The target is bacilliredoxin SAR1441 from Staphylococcus aureus: MNAYDAYMKEIAQQMRGELTQNGFTSLETSEEVSEYMNQVNADDTTFVVINSTCGCAAGLARPAAVAVATQNEHRPTNTVTVFAGQDKEATATMREFIQQVPSSPSYALFKGRDLVYFMPREFIEGRDINDIAMDLKDAFDENCK

The starting design was a 63-residue minibinder: MERFLEELLRFLREARERVSEAFEEMRRSGEVSREAWKAYITIYAIISMGISSVQQELIALRR

Structure prediction before any mutation:
Amino acid sequence: MNAYDAYMKEIAQQMRGELTQNGFTSLETSEEVSEYMNQVNADDTTFVVINSTCGCAAGLARPAAVAVATQNEHRPTNTVTVFAGQDKEATATMREFIQQVPSSPSYALFKGRDLVYFMPREFIEGRDINDIAMDLKDAFDENCK
Amino acid sequence: MERFLEELLRFLREARERVSEAFEEMRRSGEVSREAWKAYITIYAIISMGISSVQQELIALRR
């Protein structure tokens, strides 16, 4: 591994930490994703952040997700993340559960195994963070009682 | 430079914690308006971007 690759890996670990230090479980292998998703109860809600190294993840997707998930009255039972581009196999496996056009960053919300909410990159990039966060809050209020 | 960034990081983390605690306290005392939520999200995100930027500068400085 050359010095640039090591540096970029460390930067990615910082980005991963923005979620894991705030209650998100990082799923980093295909097996971890499968085991996690196969163990959820039918009434559990699982909020998934598809993490990314891009600027709209750094400035919008991660902060909005953390702010809402840590403060909203109605919260998902589980908060997890997969890192697109860094953990390719984990991300691909999570996308098999989501069954939407691949998009990063993005949000998914499950009730049991059913996808009940999805916000693709196109509804994150270029938006006011408040609009993103309020959409998440509304999804949590609707689905995470 | 490194010491300055470490001090700034500590300050930003403390500020974010205090903002979060204040918002949580306000939520517990009654229903919070959508405007108050938006104000909180904005401040939380600004501080979080600062923390991220400082952490990445420290990584760059230490390589």
């Amino acid at each position: 591994m050359n010095a640039y690759d090591a540096y970029m890996k460390e930067i990615a670990q910082q980005m991963r930490g923005e979620l894991t230090q705030n209650g998100f479980t990082s799923l980093e292998t295909s097996e971890e994703v499968s085991e996690y998703m196969n163990q959820v109860n039918a009434d559990d809600t699982t909020f998934v952040v598809i993490n990314s190294t891009c600027g709209c993840a750094a400035g919008l997707a991660r902060p909005a997700a953390v702010a809402v998930a840590t403060q909203n009255e109605h919260r998902p039972t589980n908060t997890v993340t997969v890192f697109a581009g860094q953990d390719k196999e984990a991300t691909a496996t999570m996308r098999e559960f989501i069954q939407q056009v691949p998009s990063s960053p993005s949000y998914a919300l499950f009730k049991g195994r059913d996808l009940v909410y999805f916000m693709p990159r196109e509804f994150i990039e270029g938006r006011d963070i408040n609009d993103i966060a309020m959409d998440l809050k509304d999804a949590f209020d609707e689905n995470c009682k | 430079m490194e010491r300055f960034l470490e001090e700034l990081l500590r300050f930003l983390r403390e500020a974010r914690e205090r903002v979060s605690e204040a918002f949580e306290e306000m939520r517990r005392s009654g229903e919070v308006s959508r405007e108050a939520w938006k104000a909180y999200i904005t401040i939380y995100a600004i501080i979080s971007m600062g923390i991220s930027s400082v952490q990445q500068e420290l990584i760059a400085l230490r390589r």

The site was mostly helical, running from target Y7, I11 and Q14, past P63 and A67, to Q71, M134 and K137. The binder laid its second helix along this stretch, while its first helix reached target Q71. All structures and binding outcomes here were computed, not measured.

## Step 1: Positions 34, 40 and 41

The first substitutions were R34L, Y40H and I41W. Binder R34 had formed a salt bridge with target D138, Y40 had touched Q71, and I41 had sat among A67, I129 and A133. The variant was predicted to bind far worse. It could not be placed reliably, so crowding by tryptophan and loss of the salt bridge were only possible explanations.

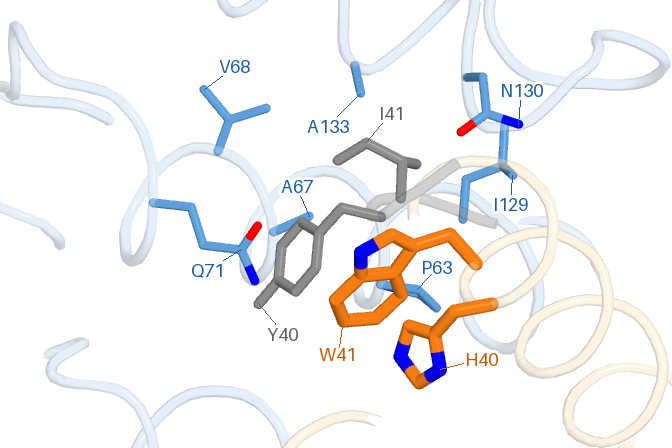
I41W and Y40H near target A67, Q71 and A133, with old side chains gray, new ones orange and target residues blue. Each close-up shows one of several predicted models, with close polar atoms joined by dashes; some don't hold up in repeat predictions, and the text doesn't count them.

## Step 2: Positions 38, 42 and 60

K38D, T42Y and A60L replaced a lysine against target N130 and M134, a threonine hydrogen-bonded to N130, and an alanine against Y7. Predicted binding hardly moved, and the starting design stayed. Binder Y42 bonded to target D128, D38 kept N130 and L60 kept Y7. Gains and losses across the interface may have cancelled.

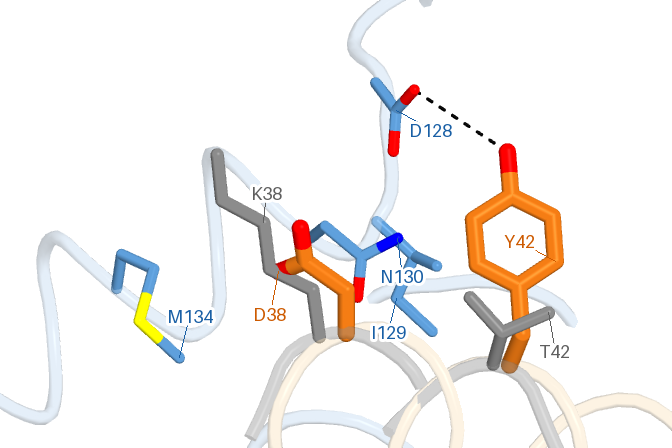
T42Y and K38D beside target D128, I129, N130 and M134.

## Step 3: Positions 37, 49 and 59

Next came W37Y, M49E and I59T. The tryptophan had contacted target Q71, N72, M134 and K137, the methionine G59, and the isoleucine Y7, E10, I11 and Q14. Binding was predicted to be far worse, and no dependable complex emerged. Removing nonpolar surface all along the helix was a plausible cause.

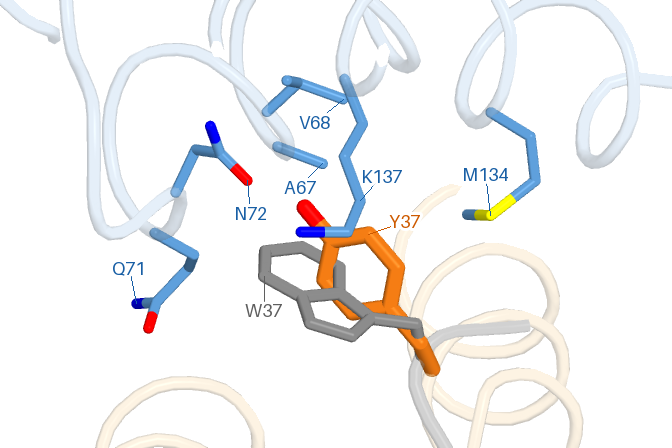
W37Y among target Q71, N72, M134 and K137.

## Step 4: Positions 27 and 48

R27N was paired with S48T. Binder R27 had hydrogen-bonded to target Q71 while lying near the positive R75, and S48 had grazed P63. Predicted to bind slightly better, this became the best design so far. Binder N27 kept the bond to the backbone of target Q71, and T48 just reached E18. Relief of charge repulsion may have helped, though neither substitution was tried alone.

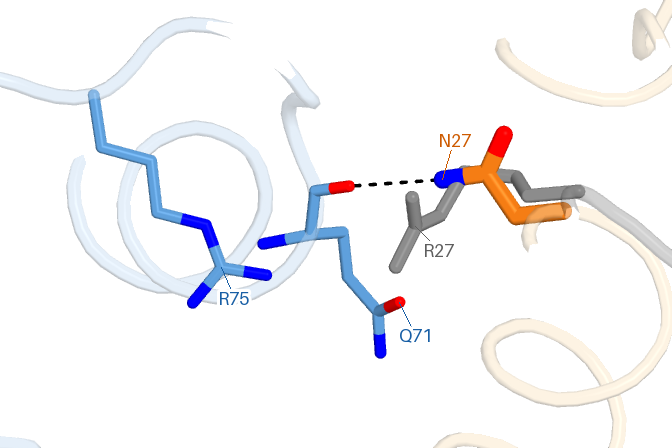
R27N beside target Q71 and R75.

## Step 5: Positions 34, 55 and 59

R34K, Q55L and I59Y altered the arginine paired with target D138, a glutamine against Q14, and the isoleucine against Y7, E10 and I11. The prediction was for far worse binding. Binder K34 lost the salt bridge, L55 stayed on target Q14, and Y59 reached Q14 but left Y7. Weaker anchoring at both ends of the helix could explain the drop.

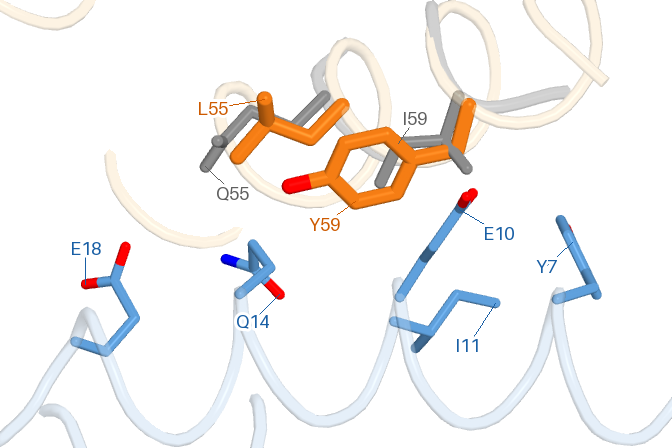
I59Y and Q55L near target Y7, E10, I11 and Q14.

## Step 6: Positions 16, 37 and 56

This step combined R16K, W37E and Q56F. Binder R16 had paired with target E18, W37 had lain among Q71, N72, M134 and K137, and Q56 had touched I11. The design was predicted to bind worse. The binder shifted, K16 lost its pairing, and F56 met target I11, Q14 and M15. Binder E37 kept only target K137, through a salt bridge that probably could not replace the ring's broad contact.

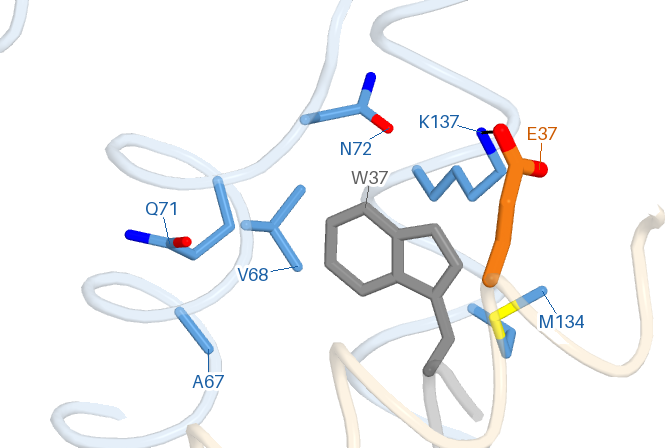
W37E among target Q71, N72, M134 and K137.

## Step 7: Positions 37, 38 and 45

W37N replaced the same tryptophan, while K38S and A45F changed residues touching target N130 and P63, respectively. Predicted binding was far worse. With no trustworthy placement to inspect, I could only suspect the missing ring at 37 or excess bulk at 45.

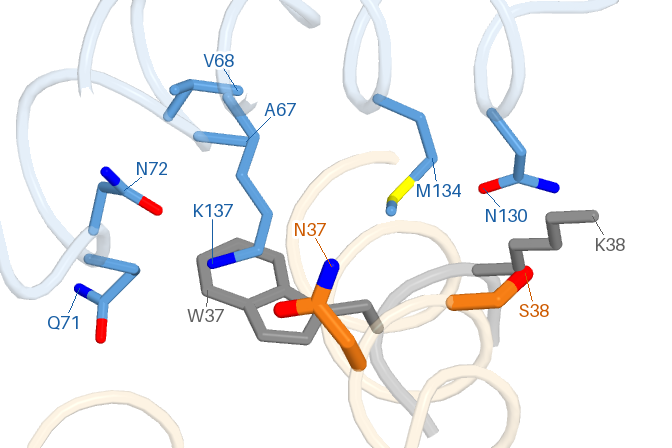
W37N and K38S near target N72, N130, M134 and K137.

## Step 8: Positions 41, 59 and 63

I41F came with I59Y and R63V. Binder I41 had rested against target I129 and A133, and both I59 and R63 had contacted Y7. This version was predicted to bind slightly worse. Binder F41 spread across target residues including A67, V68 and K137, but the binder moved, and Y59 touched only Q14 while V63 kept Y7. The larger rings may have gained local contact at the expense of overall fit.

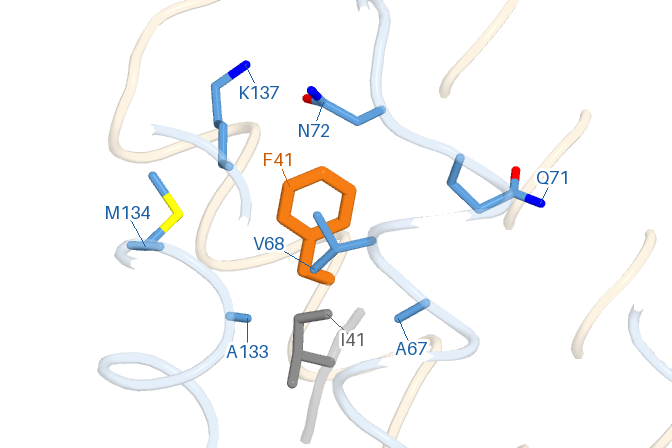
I41F among target A67, V68, Q71, A133 and K137.

## Step 9: Positions 23, 48 and 55

Before F23Y, T48K and Q55H, the phenylalanine had leaned on target Q71, the threonine had brushed E18, and the glutamine had met Q14. The combination was predicted to bind far worse. Its position on the target was too uncertain for contacts to explain why.

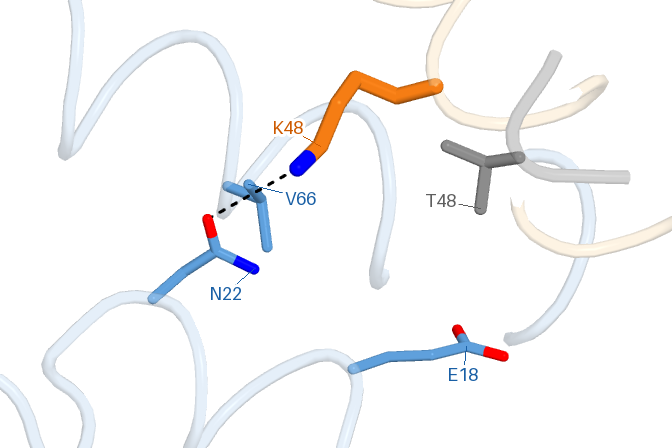
T48K near target E18, N22 and V66.

## Step 10: Positions 37, 44 and 55

W37Y, Y44F and Q55K changed the tryptophan spanning target Q71, N72, M134 and K137, a tyrosine over P63, V66 and A67, and the glutamine beside Q14. The result was predicted to bind better and became the best design so far. Binder Y37 hydrogen-bonded to target N72 while retaining M134 and K137, F44 lay against A67 and Q71, and K55 bonded to Q21. Adding polar bonds while keeping aromatic contact may have been the advantage. W37Y had also appeared in step 3, which suggested that its companions caused that loss.

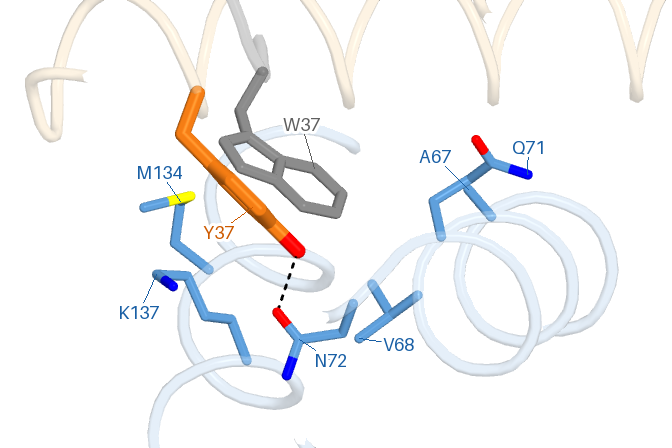
W37Y beside target Q71, N72, M134 and K137.

## Step 11: Positions 44 and 55

F44N and K55N put asparagines in place of the ring against target A67 and Q71 and the lysine reaching Q14 and Q21. Far worse binding was predicted. Binder N44 retained only target A67, and N55 only Q14. The small amide at 44 probably covered this surface less well than a ring, although the two effects were not separated.

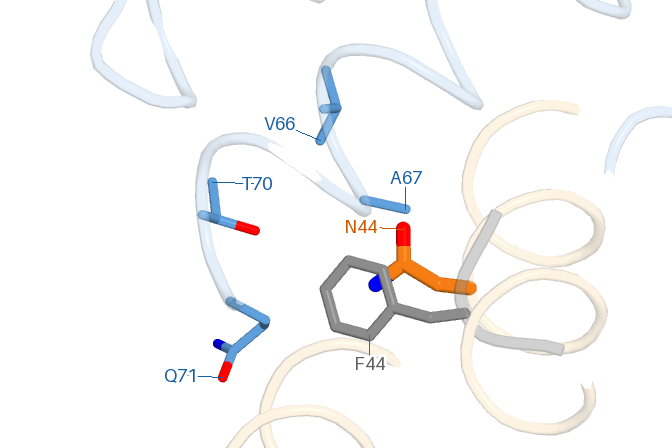
F44N near target V66, A67, T70 and Q71.

## Step 12: Positions 37 and 38

Y37W and K38R replaced the tyrosine bonded to target N72 and the lysine lying along N130 and M134. The pair was predicted to bind worse. Binder W37 regained its earlier contacts, and R38 formed salt bridges with target D128 and D131. These apparently did not offset the losses, which included the hydrogen bond to N72 and the bridge from binder R34 to target D138.

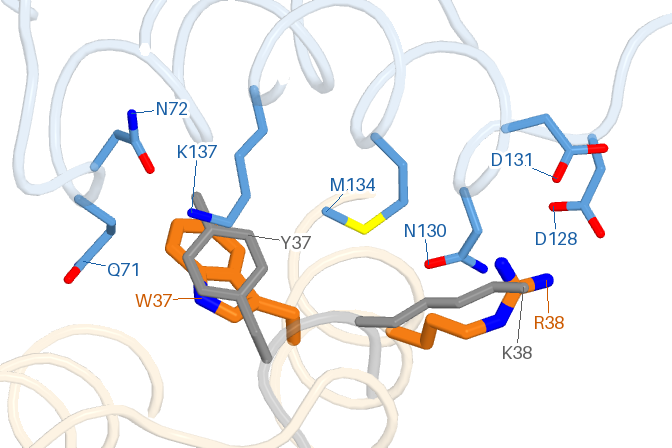
Y37W and K38R near target N72, D128, D131 and M134.

## Step 13: Positions 41, 57 and 63

The substitutions here were I41L, E57A and R63H. Binder I41 had contacted target A67, V68, Q71 and A133, E57 had lacked a consistent partner, and R63 had touched Y7. Predicted binding was about the same, and none was kept. Binder L41 met target V68 and K137, A57 stayed unengaged, and H63 added a bond to E10. Leucine seemed an acceptable match in size for isoleucine.

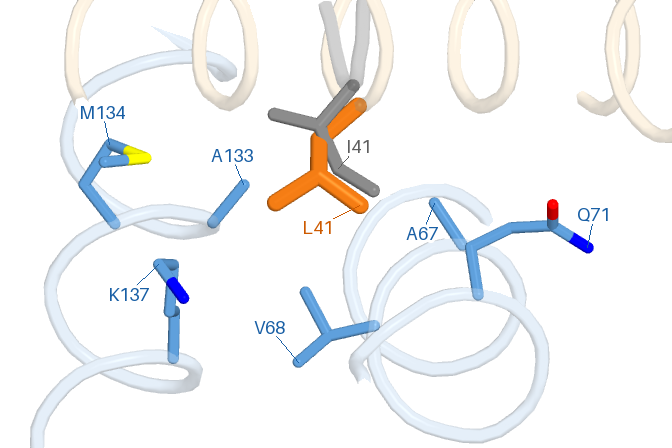
I41L among target A67, V68, A133 and K137.

## Step 14: Positions 34 and 59

R34I and I59R exchanged the chemistry of the arginine paired with target D138 and the isoleucine nestled among Y7, E10, I11 and Q14. This design was predicted to bind far worse and had no reliable bound arrangement. Isoleucine cannot form a salt bridge, and arginine probably suited the partly nonpolar patch poorly.

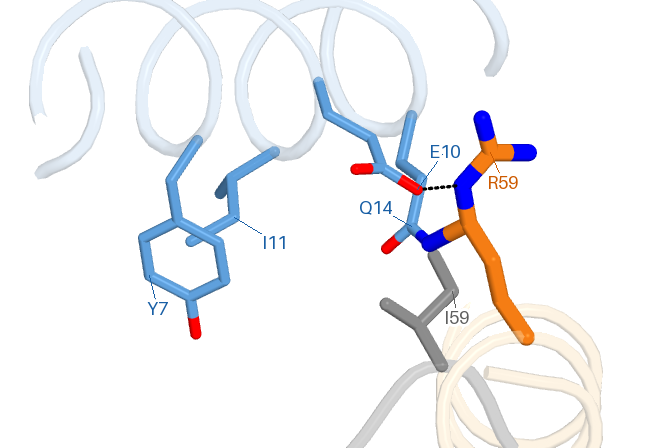
I59R beside target Y7, E10, I11 and Q14.

## Step 15: Positions 37, 52 and 56

Y37W, S52Q and Q56I replaced side chains hydrogen-bonded to target N72, E18 and Q14, respectively. The binding prediction was essentially unchanged, so the step 10 design stood. Binder W37 recovered its broad contact, Q52 rested against target E18, and I56 skimmed Y7. Tryptophan thus seemed workable at 37, and step 12 could not be blamed confidently on it alone.

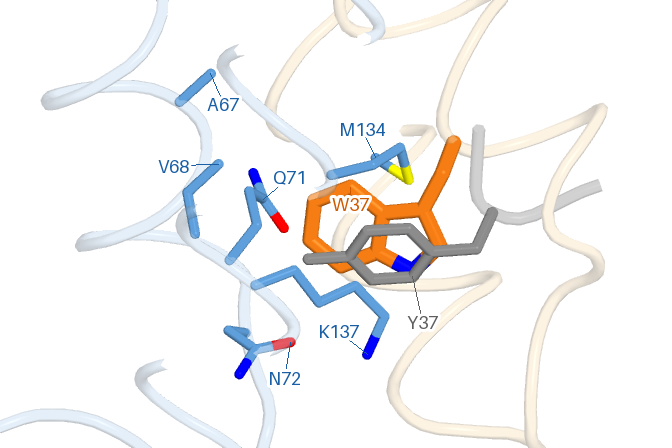
Y37W among target Q71, N72, M134 and K137.

## Step 16: Positions 44, 48 and 55

F44Y, T48D and K55D changed the ring against target A67 and Q71, the threonine now over P63 and V66, and the lysine bonded to Q21. Predicted binding stayed level, and the variant was set aside. Binder Y44 added a hydrogen bond to target Q71, while D48 lost P63 and D55 lost Q21, perhaps an even trade.

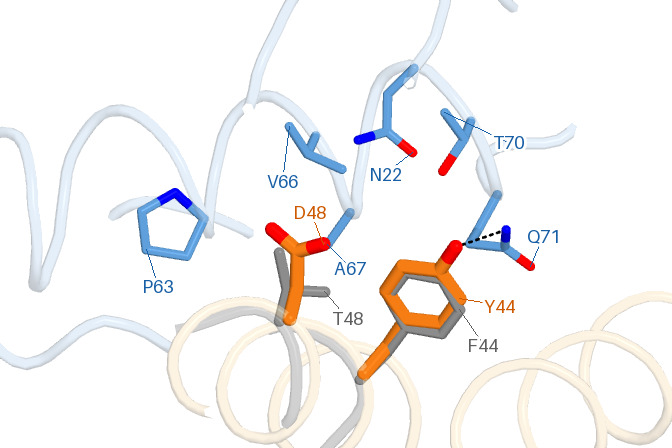
F44Y and T48D near target P63, V66, A67 and Q71.

## Step 17: Positions 44, 52 and 55

F44Y returned with S52G and K55E. Binder F44 had touched target A67 and Q71, S52 had bonded to E18, and K55 had reached Q14 and Q21. The trio was predicted to bind better, making it the best design so far. Binder Y44 again bonded to target Q71, and both E55 and the G52 backbone bonded to Q14. Since step 16 had included F44Y without a gain, the changes around Q14 were the likelier contributors. Glutamate's longer reach than aspartate may have mattered.

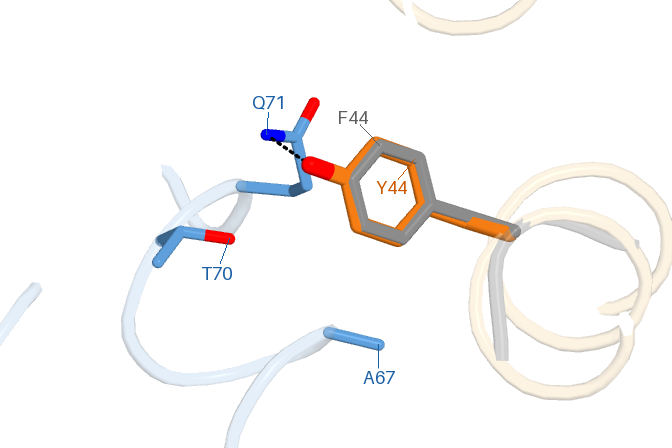
F44Y beside target A67, T70 and Q71.

## Step 18: Positions 56 and 63

Q56R and R63H replaced a glutamine that touched target I11 and bonded to Q14, and the arginine against Y7. There was little change in predicted binding, and neither was carried forward. Binder R56 kept those contacts and paired with target E18, while H63 bonded to E10. Repulsion from nearby target R62, or loss of binder G52's bond, may have offset these additions.

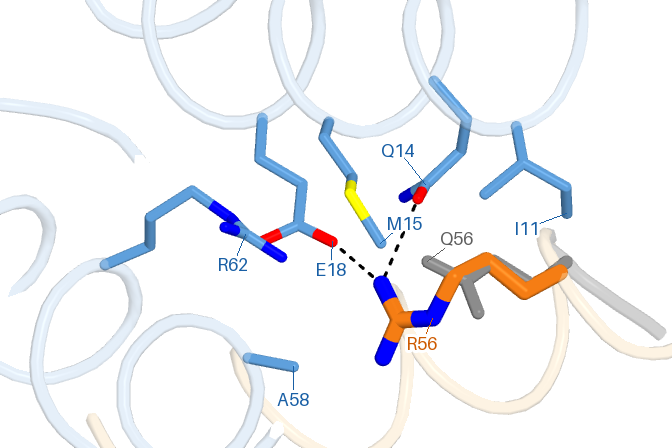
Q56R near target I11, Q14, E18 and R62.

## Step 19: Positions 44 and 56

Y44F removed the hydroxyl bonded to target Q71, and Q56R again replaced the glutamine against I11 and Q14. The variant was predicted to bind about as well and was not adopted. Binder F44 still covered target A67 and Q71, and R56 again lay near both E18 and R62. Together with step 18, this suggested that the ring at 44 mattered more than its hydroxyl.

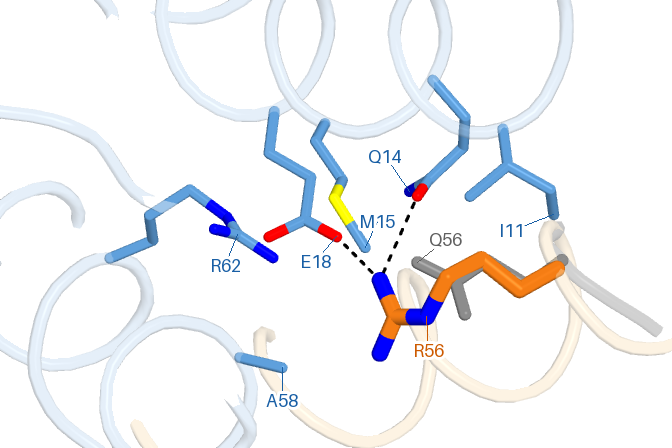
Q56R among target Q14, M15, E18 and R62.

## The final design

The best design overall came from step 17: MERFLEELLRFLREARERVSEAFEEMNRSGEVSREAYKAYITIYAIITMGIGSVEQELIALRR

It carried R27N, W37Y, S48T, S52G and Q55E, with position 44 back at tyrosine. It was predicted to bind far better than the start, with a confidently modelled interface.

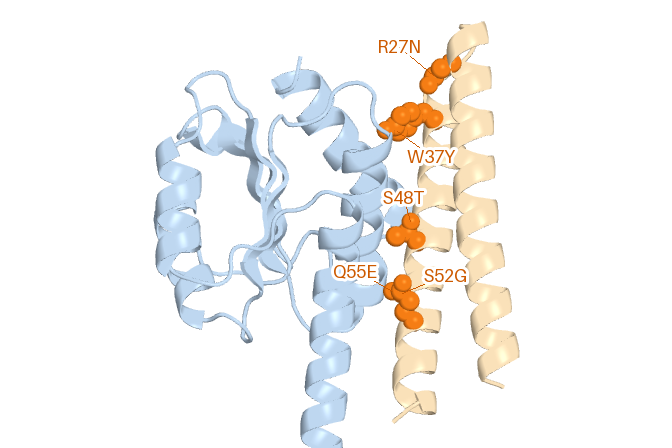
The final complex, with the target pale blue, the binder pale orange and side chains that differ from the start as orange spheres.

## What this target wants

The predictions favored a long helix with aromatic residues at binder positions 37 and 44. Tyrosine at 37 covered target M134 and K137 while bonding to N72, and either tyrosine or phenylalanine at 44 covered A67 and Q71. Between them, binder position 41 suited a medium aliphatic side chain. At the ends, they favored binder R34 paired with target D138, and binder I59 against target Y7 and I11. Binder A45, T48 and M49 lay over target P63, while binder G52, E55 and Q56 hydrogen-bonded to target Q14.

The predictions disfavored designs with small polar residues in place of either ring, aromatic bulk at 41, or replacements for R34 or I59, although these always came with other substitutions. Extra salt bridges did not reliably improve predicted binding when they cost existing contacts or brought like charges together.